# Improving a Minibinder Against Enoyl-CoA Hydratase, One Mutant at a Time

The target is enoyl-CoA hydratase from Gammaproteobacteria; the sequence used may be one domain of it.

Target sequence: MICEIQGPVLAGALLMVTNSTHAIAVEEATFSAPEIKRGIWPFMVMAGLFRVMPKRQGLDFIMRGNKISSHDAERFGLVNKVVHKEKLSEEVNKIAAELSKLAPGEK

Starting binder sequence: MSQEELMIKMYRYFRRLAEKSIKEKGENTVPLSEYIAVYLDKDKIVVLRIAAESEDAYDDQNQVMMNVLRQISKN

This is the structural model for those sequences.
Amino acid sequence: MICEIQGPVLAGALLMVTNSTHAIAVEEATFSAPEIKRGIWPFMVMAGLFRVMPKRQGLDFIMRGNKISSHDAERFGLVNKVVHKEKLSEEVNKIAAELSKLAPGEK
Amino acid sequence: MSQEELMIKMYRYFRRLAEKSIKEKGENTVPLSEYIAVYLDKDKIVVLRIAAESEDAYDDQNQVMMNVLRQISKN
């Protein structure tokens, strides 16, 4: 699964981003875990974050609730690549084409 | 549920939605909300589009997450 990120990723969408194989974002995208309603999402989102970025960065992100830039998200490993918005569709299609050649079993 | 199981169940759920929409409606893109959609690239690769333009999409994105978790918990 590829996440095509055109704008802000907030709390709930982090679950889907951290459970994808590839995440490509525009330069203007931001990532945050602002105040959320109660439920199990904090633990599930936390587990996903720790799988894609260093635990120290993930803990800081969750505990402070700060908004991080797309460039920081790329540096931390939350997204694979940051591109200009006019190139987003092209980059996603390129990755999808490469994956389709490798995945007779849909991996 | 393990993280691997979560990833696989989420992928399967999104894939089934997209395949069903193509088969029943001829539509490759399935809106999950105003700002989130899923589609198959080349009828094969699941792509989740997050198209929010502002932080006003907070409730929208949380609702999608909750719906996805509900659906994959049934199976």

Nobody measured binding here: the structures and the effects described are all output of a structure prediction model.

## 1. Mutant I45E

The first reference is the starting design. The replacement puts a glutamate at Ile45, in the binder's third strand. Ile45 rested against the target's Ile2, Ala96, Leu99 and Ser100, a mostly nonpolar patch with one polar residue.

I45E is predicted to improve binding, and it became the new reference. Glu45 kept contact with the target's Ala96 and Leu99 but gave up Ile2 and Ser100. Elsewhere, the binder's Tyr39 gained a hydrogen bond to the target's Glu4, while Lys44 lost its bond to the backbone of Ser100. These contacts do not fully account for the gain; perhaps this spot is open enough to accept a charge.

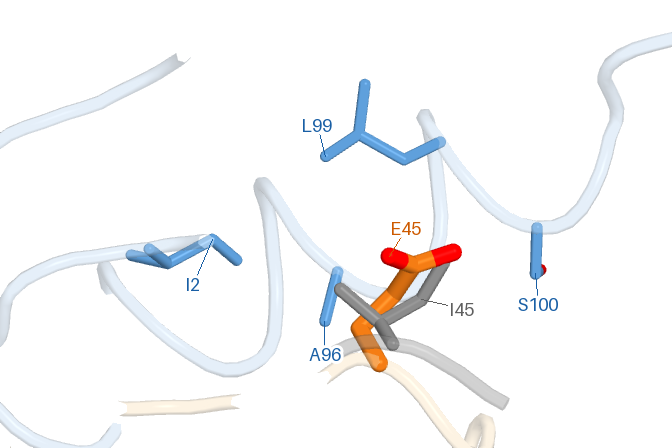
I45E in close-up, with the old side chain in gray, the new one in orange and the target's Ile2, Ala96, Leu99 and Ser100 in blue. The close-ups each come from a single predicted structure, whose polar contacts are dashed; only those that persist from model to model count as bonds in the text.

## 2. Mutant F14W

Phe14 sits in the binder's first helix, where its ring lay against the target's Met1. The replacement swaps it for tryptophan, which is also aromatic but larger.

Predicted affinity falls sharply, so the reference stayed as it was. The model could not place this mutant against the target with any confidence, which leaves no new contacts to read. Since the aromatic character was kept, the likeliest culprit is size: the bulkier ring may not fit here.

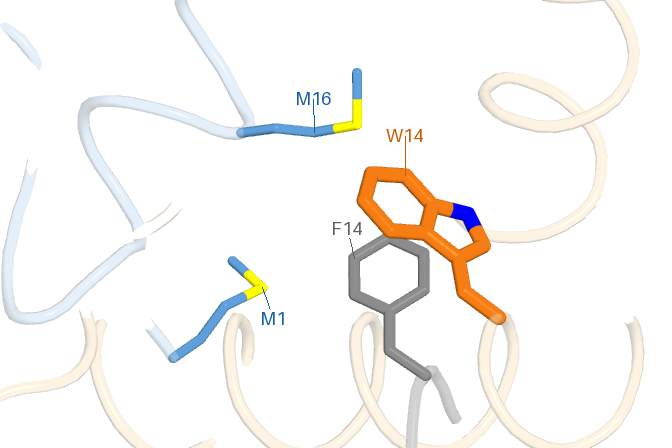
The F14W replacement laid onto the reference's pose, near the target's Met1 and Met16.

## 3. Mutant A52E + Y58K

Two replacements were made together. Ala52, in a loop, only grazed the target's Gln6, Gly7 and Pro8. Tyr58, in the second helix, covered the target's Leu10, Ala11, Pro34 and Arg38.

The pair is predicted to impair binding, and the reference was kept. Glu52 settled against the target's Gln6. Lys58 formed a salt bridge with the target's Glu35 and still touched Leu10, but lost Ala11, Pro34 and Arg38. The binder's Glu55 also lost its salt bridge with the target's Lys67. One new charge pair probably did not repay the loss of a broad aromatic surface, though A52E may share the blame.

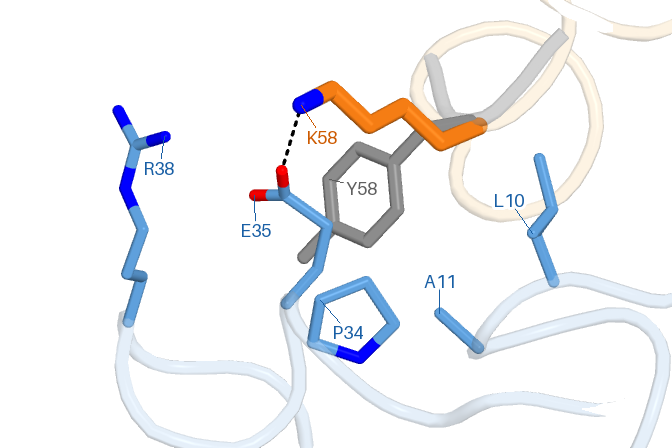
The Y58K replacement beside the target's Leu10, Ala11, Pro34, Glu35 and Arg38.

## 4. Mutant V47I + E55R

Val47, in the third strand, touched the target's Glu4 and Val92; isoleucine is slightly larger. Glu55, in the second helix, lay against the target's Leu10 and made a salt bridge with Lys67; arginine reverses its charge.

By the model, this mutant is much less likely to bind, and the reference did not change. No trustworthy placement came out, so the new contacts are unknown. A plausible reason is that Arg55 would face Lys67 with like charge, turning attraction into repulsion. The part played by V47I cannot be separated.

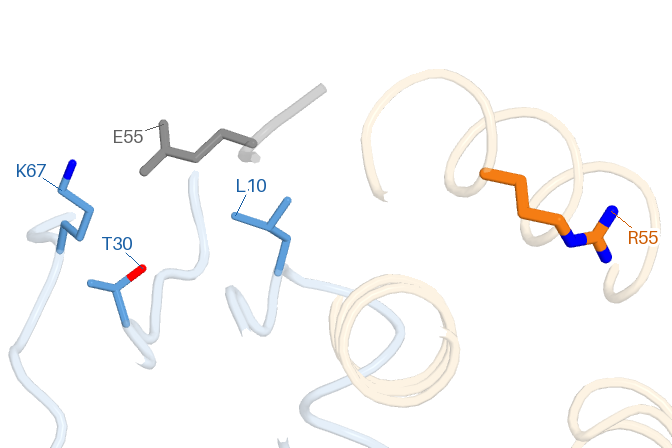
The E55R replacement laid onto the reference's pose, near the target's Leu10, Thr30 and Lys67.

## 5. Mutant F14Y + L48K

Phe14 was replaced again, this time by tyrosine, which adds a hydroxyl group to the ring. It still touched the target's Met1. Leu48, in the third strand, became lysine. Its side chain lay against the target's Cys3 and Met16, while its backbone hydrogen-bonded with the backbones of Ile2 and Glu4.

Predicted binding is far weaker, and the reference was retained. The complex was again not modelled with confidence. Lysine would bring a positive charge to a largely nonpolar spot, which is a likely problem, but the pairing leaves the share of F14Y open.

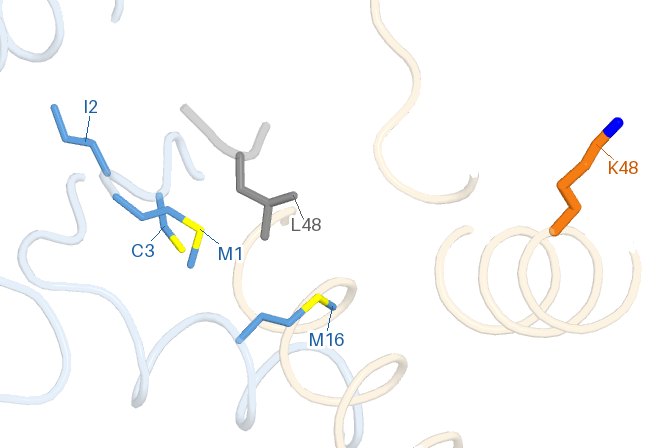
The L48K replacement laid onto the reference's pose, near the target's Met1, Ile2, Cys3 and Met16.

## 6. Mutant L6P + K42I

Leu6, in the first helix, rested on the target's Asn19 and became proline. Lys42, in a loop, made only passing contact with the target's Asn93 and became isoleucine.

The pair is predicted to impair binding severely, leaving the reference in place. The model offered no reliable pose. Proline tends to break or kink a helix, so L6P may well have disturbed the first helix as a whole. K42I changed a residue with little contact to lose, but its effect was not tested alone.

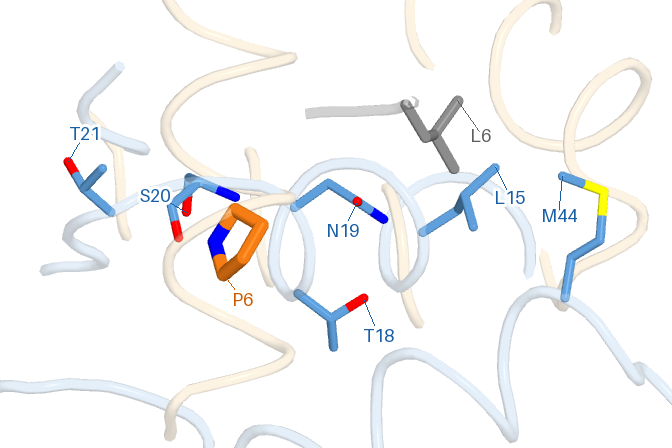
The L6P replacement laid onto the reference's pose, near the target's Leu15, Thr18, Asn19, Ser20, Thr21 and Met44.

## 7. Mutant Y39Q + A52V

Tyr39, in the second strand, held a hydrogen bond to the target's Glu4; glutamine is polar but not aromatic. Ala52, the loop residue grazing the target's Gln6, Gly7 and Pro8, became valine.

Predicted affinity falls, and the reference stood. Gln39 had no lasting contact with the target, while Val52 gained a nonpolar contact with Pro8. The binder's Arg49 let go of the target's Gln6, and Tyr58 let go of Leu10. The lost hydrogen bond at position 39 may have outweighed the small gain at 52.

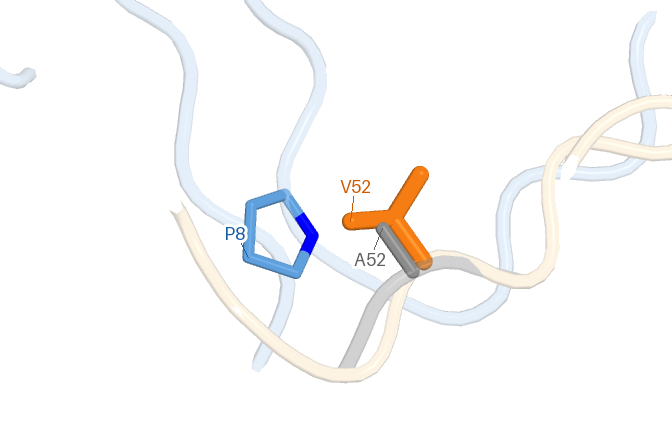
The A52V replacement beside the target's Pro8.

## 8. Mutant E53K + E55D

Glu53, in the loop before the second helix, brushed the target's Pro8; lysine reverses its charge. Glu55 lay against the target's Leu10 and paired with Lys67; aspartate keeps the negative charge on a shorter side chain.

This mutant is predicted to bind better, and both replacements were carried forward in a new reference. Lys53 still only brushed Pro8, and Asp55 kept both of Glu55's contacts. Elsewhere, the binder's Gln3 lost a hydrogen bond to the target's Asn19. The contacts therefore don't explain the improvement, nor show which replacement mattered.

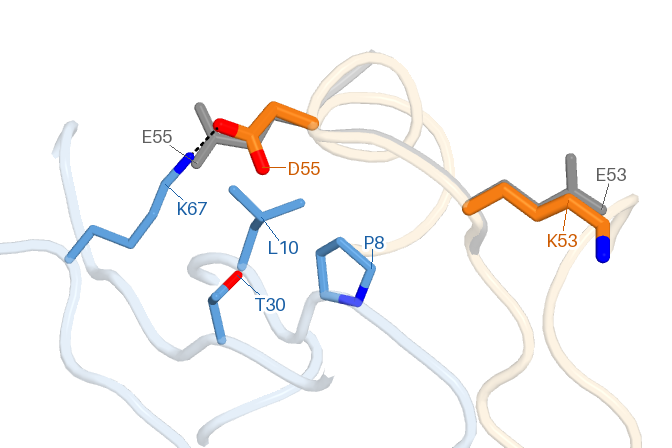
The E55D and E53K replacements beside the target's Pro8, Leu10, Thr30 and Lys67.

## 9. Mutant Q3M + E4D

Both replacements lie near the start of the first helix. Gln3 touched the target's Ala47 and Arg51, and methionine is a nonpolar stand-in of similar length. Glu4 made a salt bridge with Arg51, and aspartate preserves its charge.

Predicted binding is about the same, so the reference was not replaced. Met3 touched the same two target residues, and Asp4 kept the salt bridge. That fits the flat result: at this stage Gln3 made no hydrogen bond to the target that methionine would forfeit.

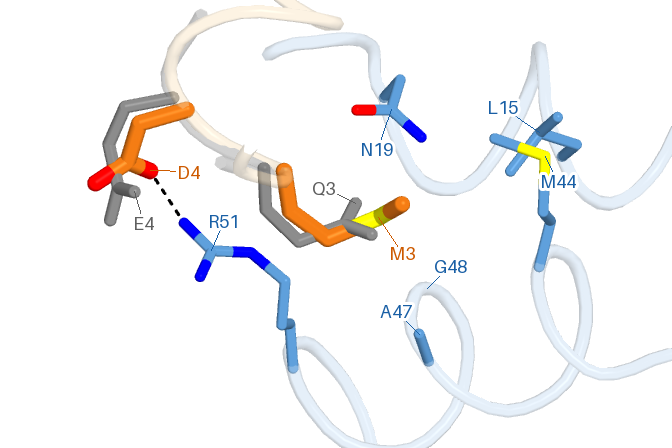
The Q3M and E4D replacements beside the target's Leu15, Asn19, Met44, Ala47, Gly48 and Arg51.

## 10. Mutant V47N + I50V

Both positions are in the third strand. Val47 touched the target's Val92 and became asparagine. Ile50 lay against Val9, with its backbone hydrogen-bonded to the backbones of the target's Glu4 and Gln6, and became the smaller valine.

Predicted affinity drops by a large margin; the reference held. Asn47 barely met the target's Ile2 and Val92. Val50 kept the backbone bonds but lost Val9. Both changes cut nonpolar contact, which is the probable reason, though the two effects cannot be divided.

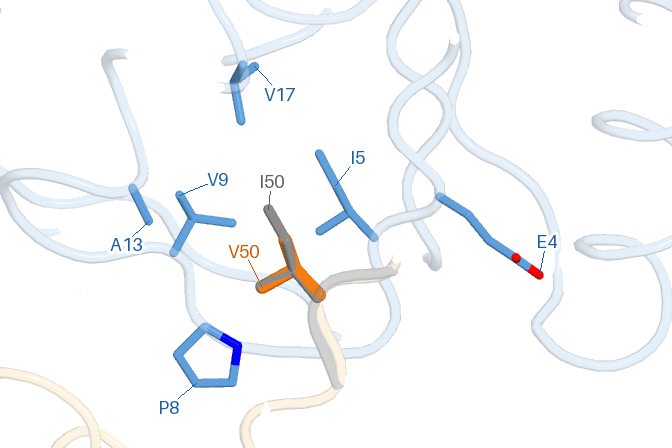
The I50V replacement beside the target's Glu4, Ile5, Pro8, Val9, Ala13 and Val17.

## 11. Mutant S54D + Y58F

Ser54, in the loop before the second helix, brushed the target's Pro8 and Leu10 and became aspartate. Tyr58 touched the target's Ala11, Pro34 and Glu35 and also hydrogen-bonded to Glu35; phenylalanine keeps the ring but drops the hydroxyl.

The mutant is less likely to bind, by the model, and the reference remained. Phe58 actually touched more of the target, reaching Leu10 and Arg38 as well, but the hydrogen bond to Glu35 was gone. That loss may explain the decline, with some doubt because S54D came along.

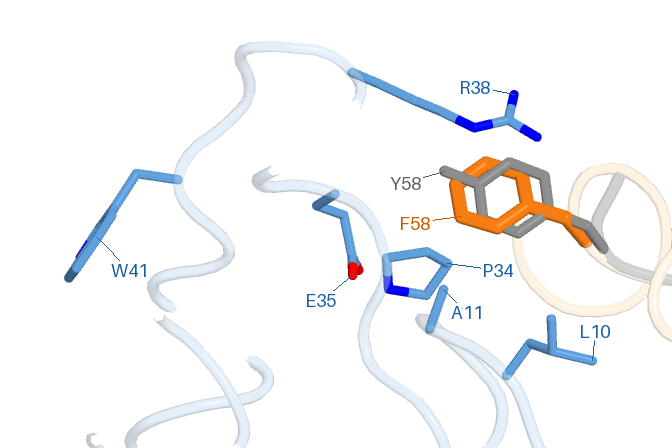
The Y58F replacement beside the target's Leu10, Ala11, Pro34, Glu35, Arg38 and Trp41.

## 12. Mutant D41E + D43E

Asp41 and Asp43 share the loop leading into the third strand. Asp41 touched the target's Ala96, and Asp43 touched Ala97. Glutamate keeps the charge at each position and lengthens the side chain.

Predicted binding is stronger, and the double mutant became the reference. Glu41 lost steady contact, while Glu43 reached the target's Ala96 and Ser100. In the first helix, the binder's Gln3 now hydrogen-bonded to Arg51 and to the backbone of Thr18, although Glu4 lost its salt bridge with Arg51. The longer reach of Glu43 may help, but the separate effects are unknown.

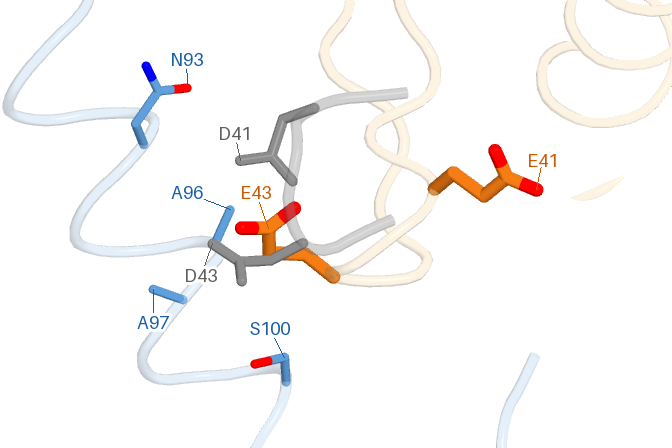
The D43E and D41E replacements beside the target's Asn93, Ala96, Ala97 and Ser100.

## 13. Mutant Q3M + E43N

Methionine was tried at position 3 again, now that Gln3 hydrogen-bonded to the target's Arg51 and to the backbone of Thr18. Glu43, in contact with the target's Ala96 and Ser100, became asparagine, which is shorter and uncharged.

The model predicts a steep loss of binding, and the reference was unchanged. It gave no dependable pose. Methionine cannot replace the hydrogen bonds of Gln3's side chain, which is one likely cost; E43N may be another.

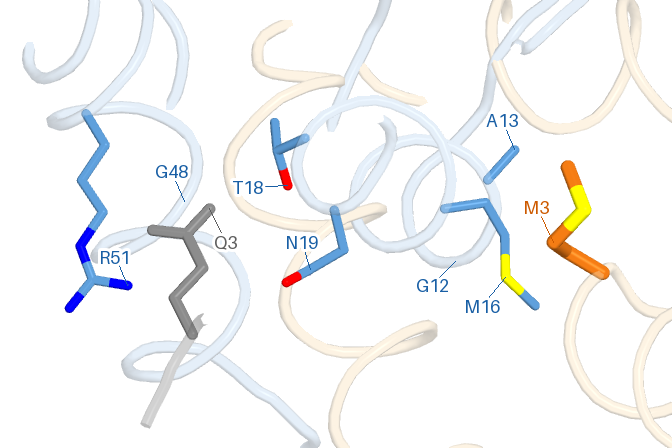
The Q3M replacement laid onto the reference's pose, near target residues including Met16, Thr18, Asn19 and Arg51.

## 14. Mutant E43N + D55E

Asparagine was again placed at Glu43, with its contacts to the target's Ala96 and Ser100. Asp55, touching the target's Leu10 and paired with Lys67, was returned to glutamate.

Binding is predicted to be far weaker, so the reference survived. With no confident placement, the contacts cannot say why. Glutamate could still pair with Lys67, so the loss of charge and length at position 43 is a reasonable suspect, but not an isolated one.

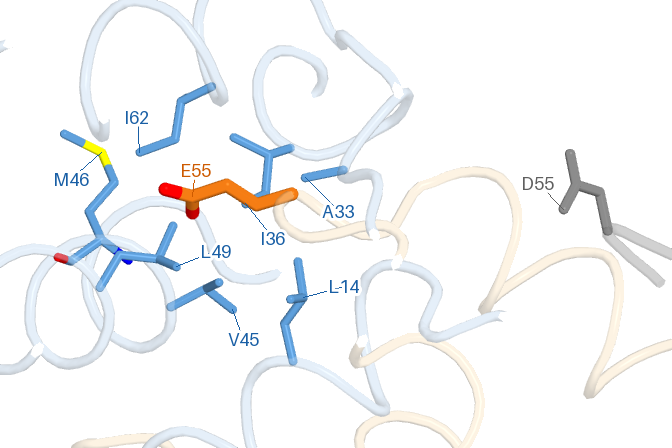
The D55E replacement laid onto the reference's pose, with target residues including Leu14, Ala33, Ile36 and Val45.

## 15. Mutant E41D + D55E

Both replacements restore earlier residues. Glu41 had no steady contact with the target; Asp55 touched Leu10 and paired with Lys67.

The mutant is predicted to impair binding, and the reference was kept. Asp41 only skimmed the target's Asn93 and Ala96, and Glu55 repeated Asp55's contacts. Farther away, the binder's Gln3 lost its hydrogen bonds to Arg51 and the backbone of Thr18, and Tyr35 lost one to the backbone of Ala13. Those lost polar contacts may account for the decline, but why these replacements would cause them is unclear.

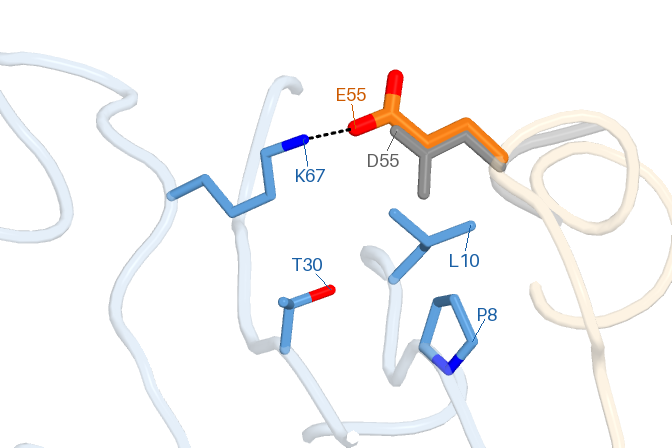
The D55E replacement beside the target's Pro8, Leu10, Thr30 and Lys67.

## 16. Mutant Q3M + D55E

Gln3, still hydrogen-bonded to the target's Arg51 and the backbone of Thr18, became methionine once more. Asp55, with its Leu10 contact and Lys67 salt bridge, became glutamate.

Predicted affinity falls heavily, and the reference was not displaced. Met3 touched the target's Ala47 and Arg51 but had no hydrogen bonds, while Glu55 kept the contacts of Asp55. The first helix also lost contacts with the target's Met1, Met16 and Thr21. The missing hydrogen bonds probably contributed.

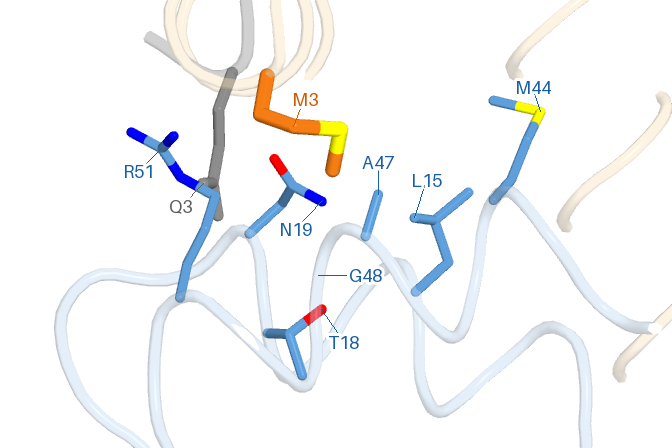
The Q3M replacement beside the target's Leu15, Thr18, Asn19, Met44, Ala47, Gly48 and Arg51.

## The Final Design

The best design is the mutant from trial 12, which carries I45E, E53K, E55D, D41E and D43E. It is predicted to bind far better than the starting design.

Final binder sequence: MSQEELMIKMYRYFRRLAEKSIKEKGENTVPLSEYIAVYLEKEKEVVLRIAAKSDDAYDDQNQVMMNVLRQISKN

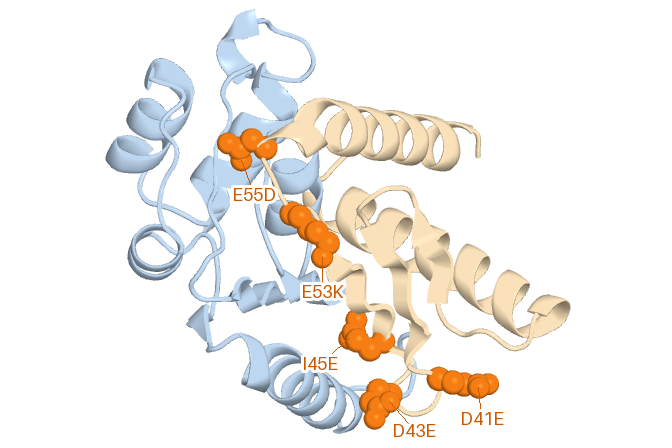
The whole final complex, with the target in pale blue, the binder in pale orange and the side chains that differ from the start as orange spheres.

## What This Target Wants From a Binder

The predictions favor a binder whose third strand pairs with the target's first strand. The backbones of Val46, Leu48 and Ile50 hydrogen-bond there, while nonpolar side chains at 47, 48 and 50 meet the target's nonpolar surface. Polar or charged replacements at 47 and 48 appeared only in mutants that fared far worse, always with a partner. Position 45 is different: glutamate alone improved the prediction.

In the first helix, phenylalanine suits position 14; tryptophan alone was strongly unfavorable, and tyrosine failed in company. Leucine at 6 is a safer choice than proline. Position 3 depends on context: methionine cost little when glutamine lacked hydrogen bonds to the target, but accompanied large losses once glutamine had them.

In the second helix, position 55 favors a negative charge facing the target's Lys67. Aspartate appears preferable to glutamate, though it was never tested alone. Position 58 seems to want tyrosine, for both its ring and its hydroxyl, and tyrosine also looks useful at 39. Glutamate at 43 looks better than asparagine, again without an isolated test.

What to avoid, on these predictions, is positive charge facing Lys67, proline within the first helix, oversized rings at position 14, and trading nonpolar contact in the third strand for polarity at 47 or 48.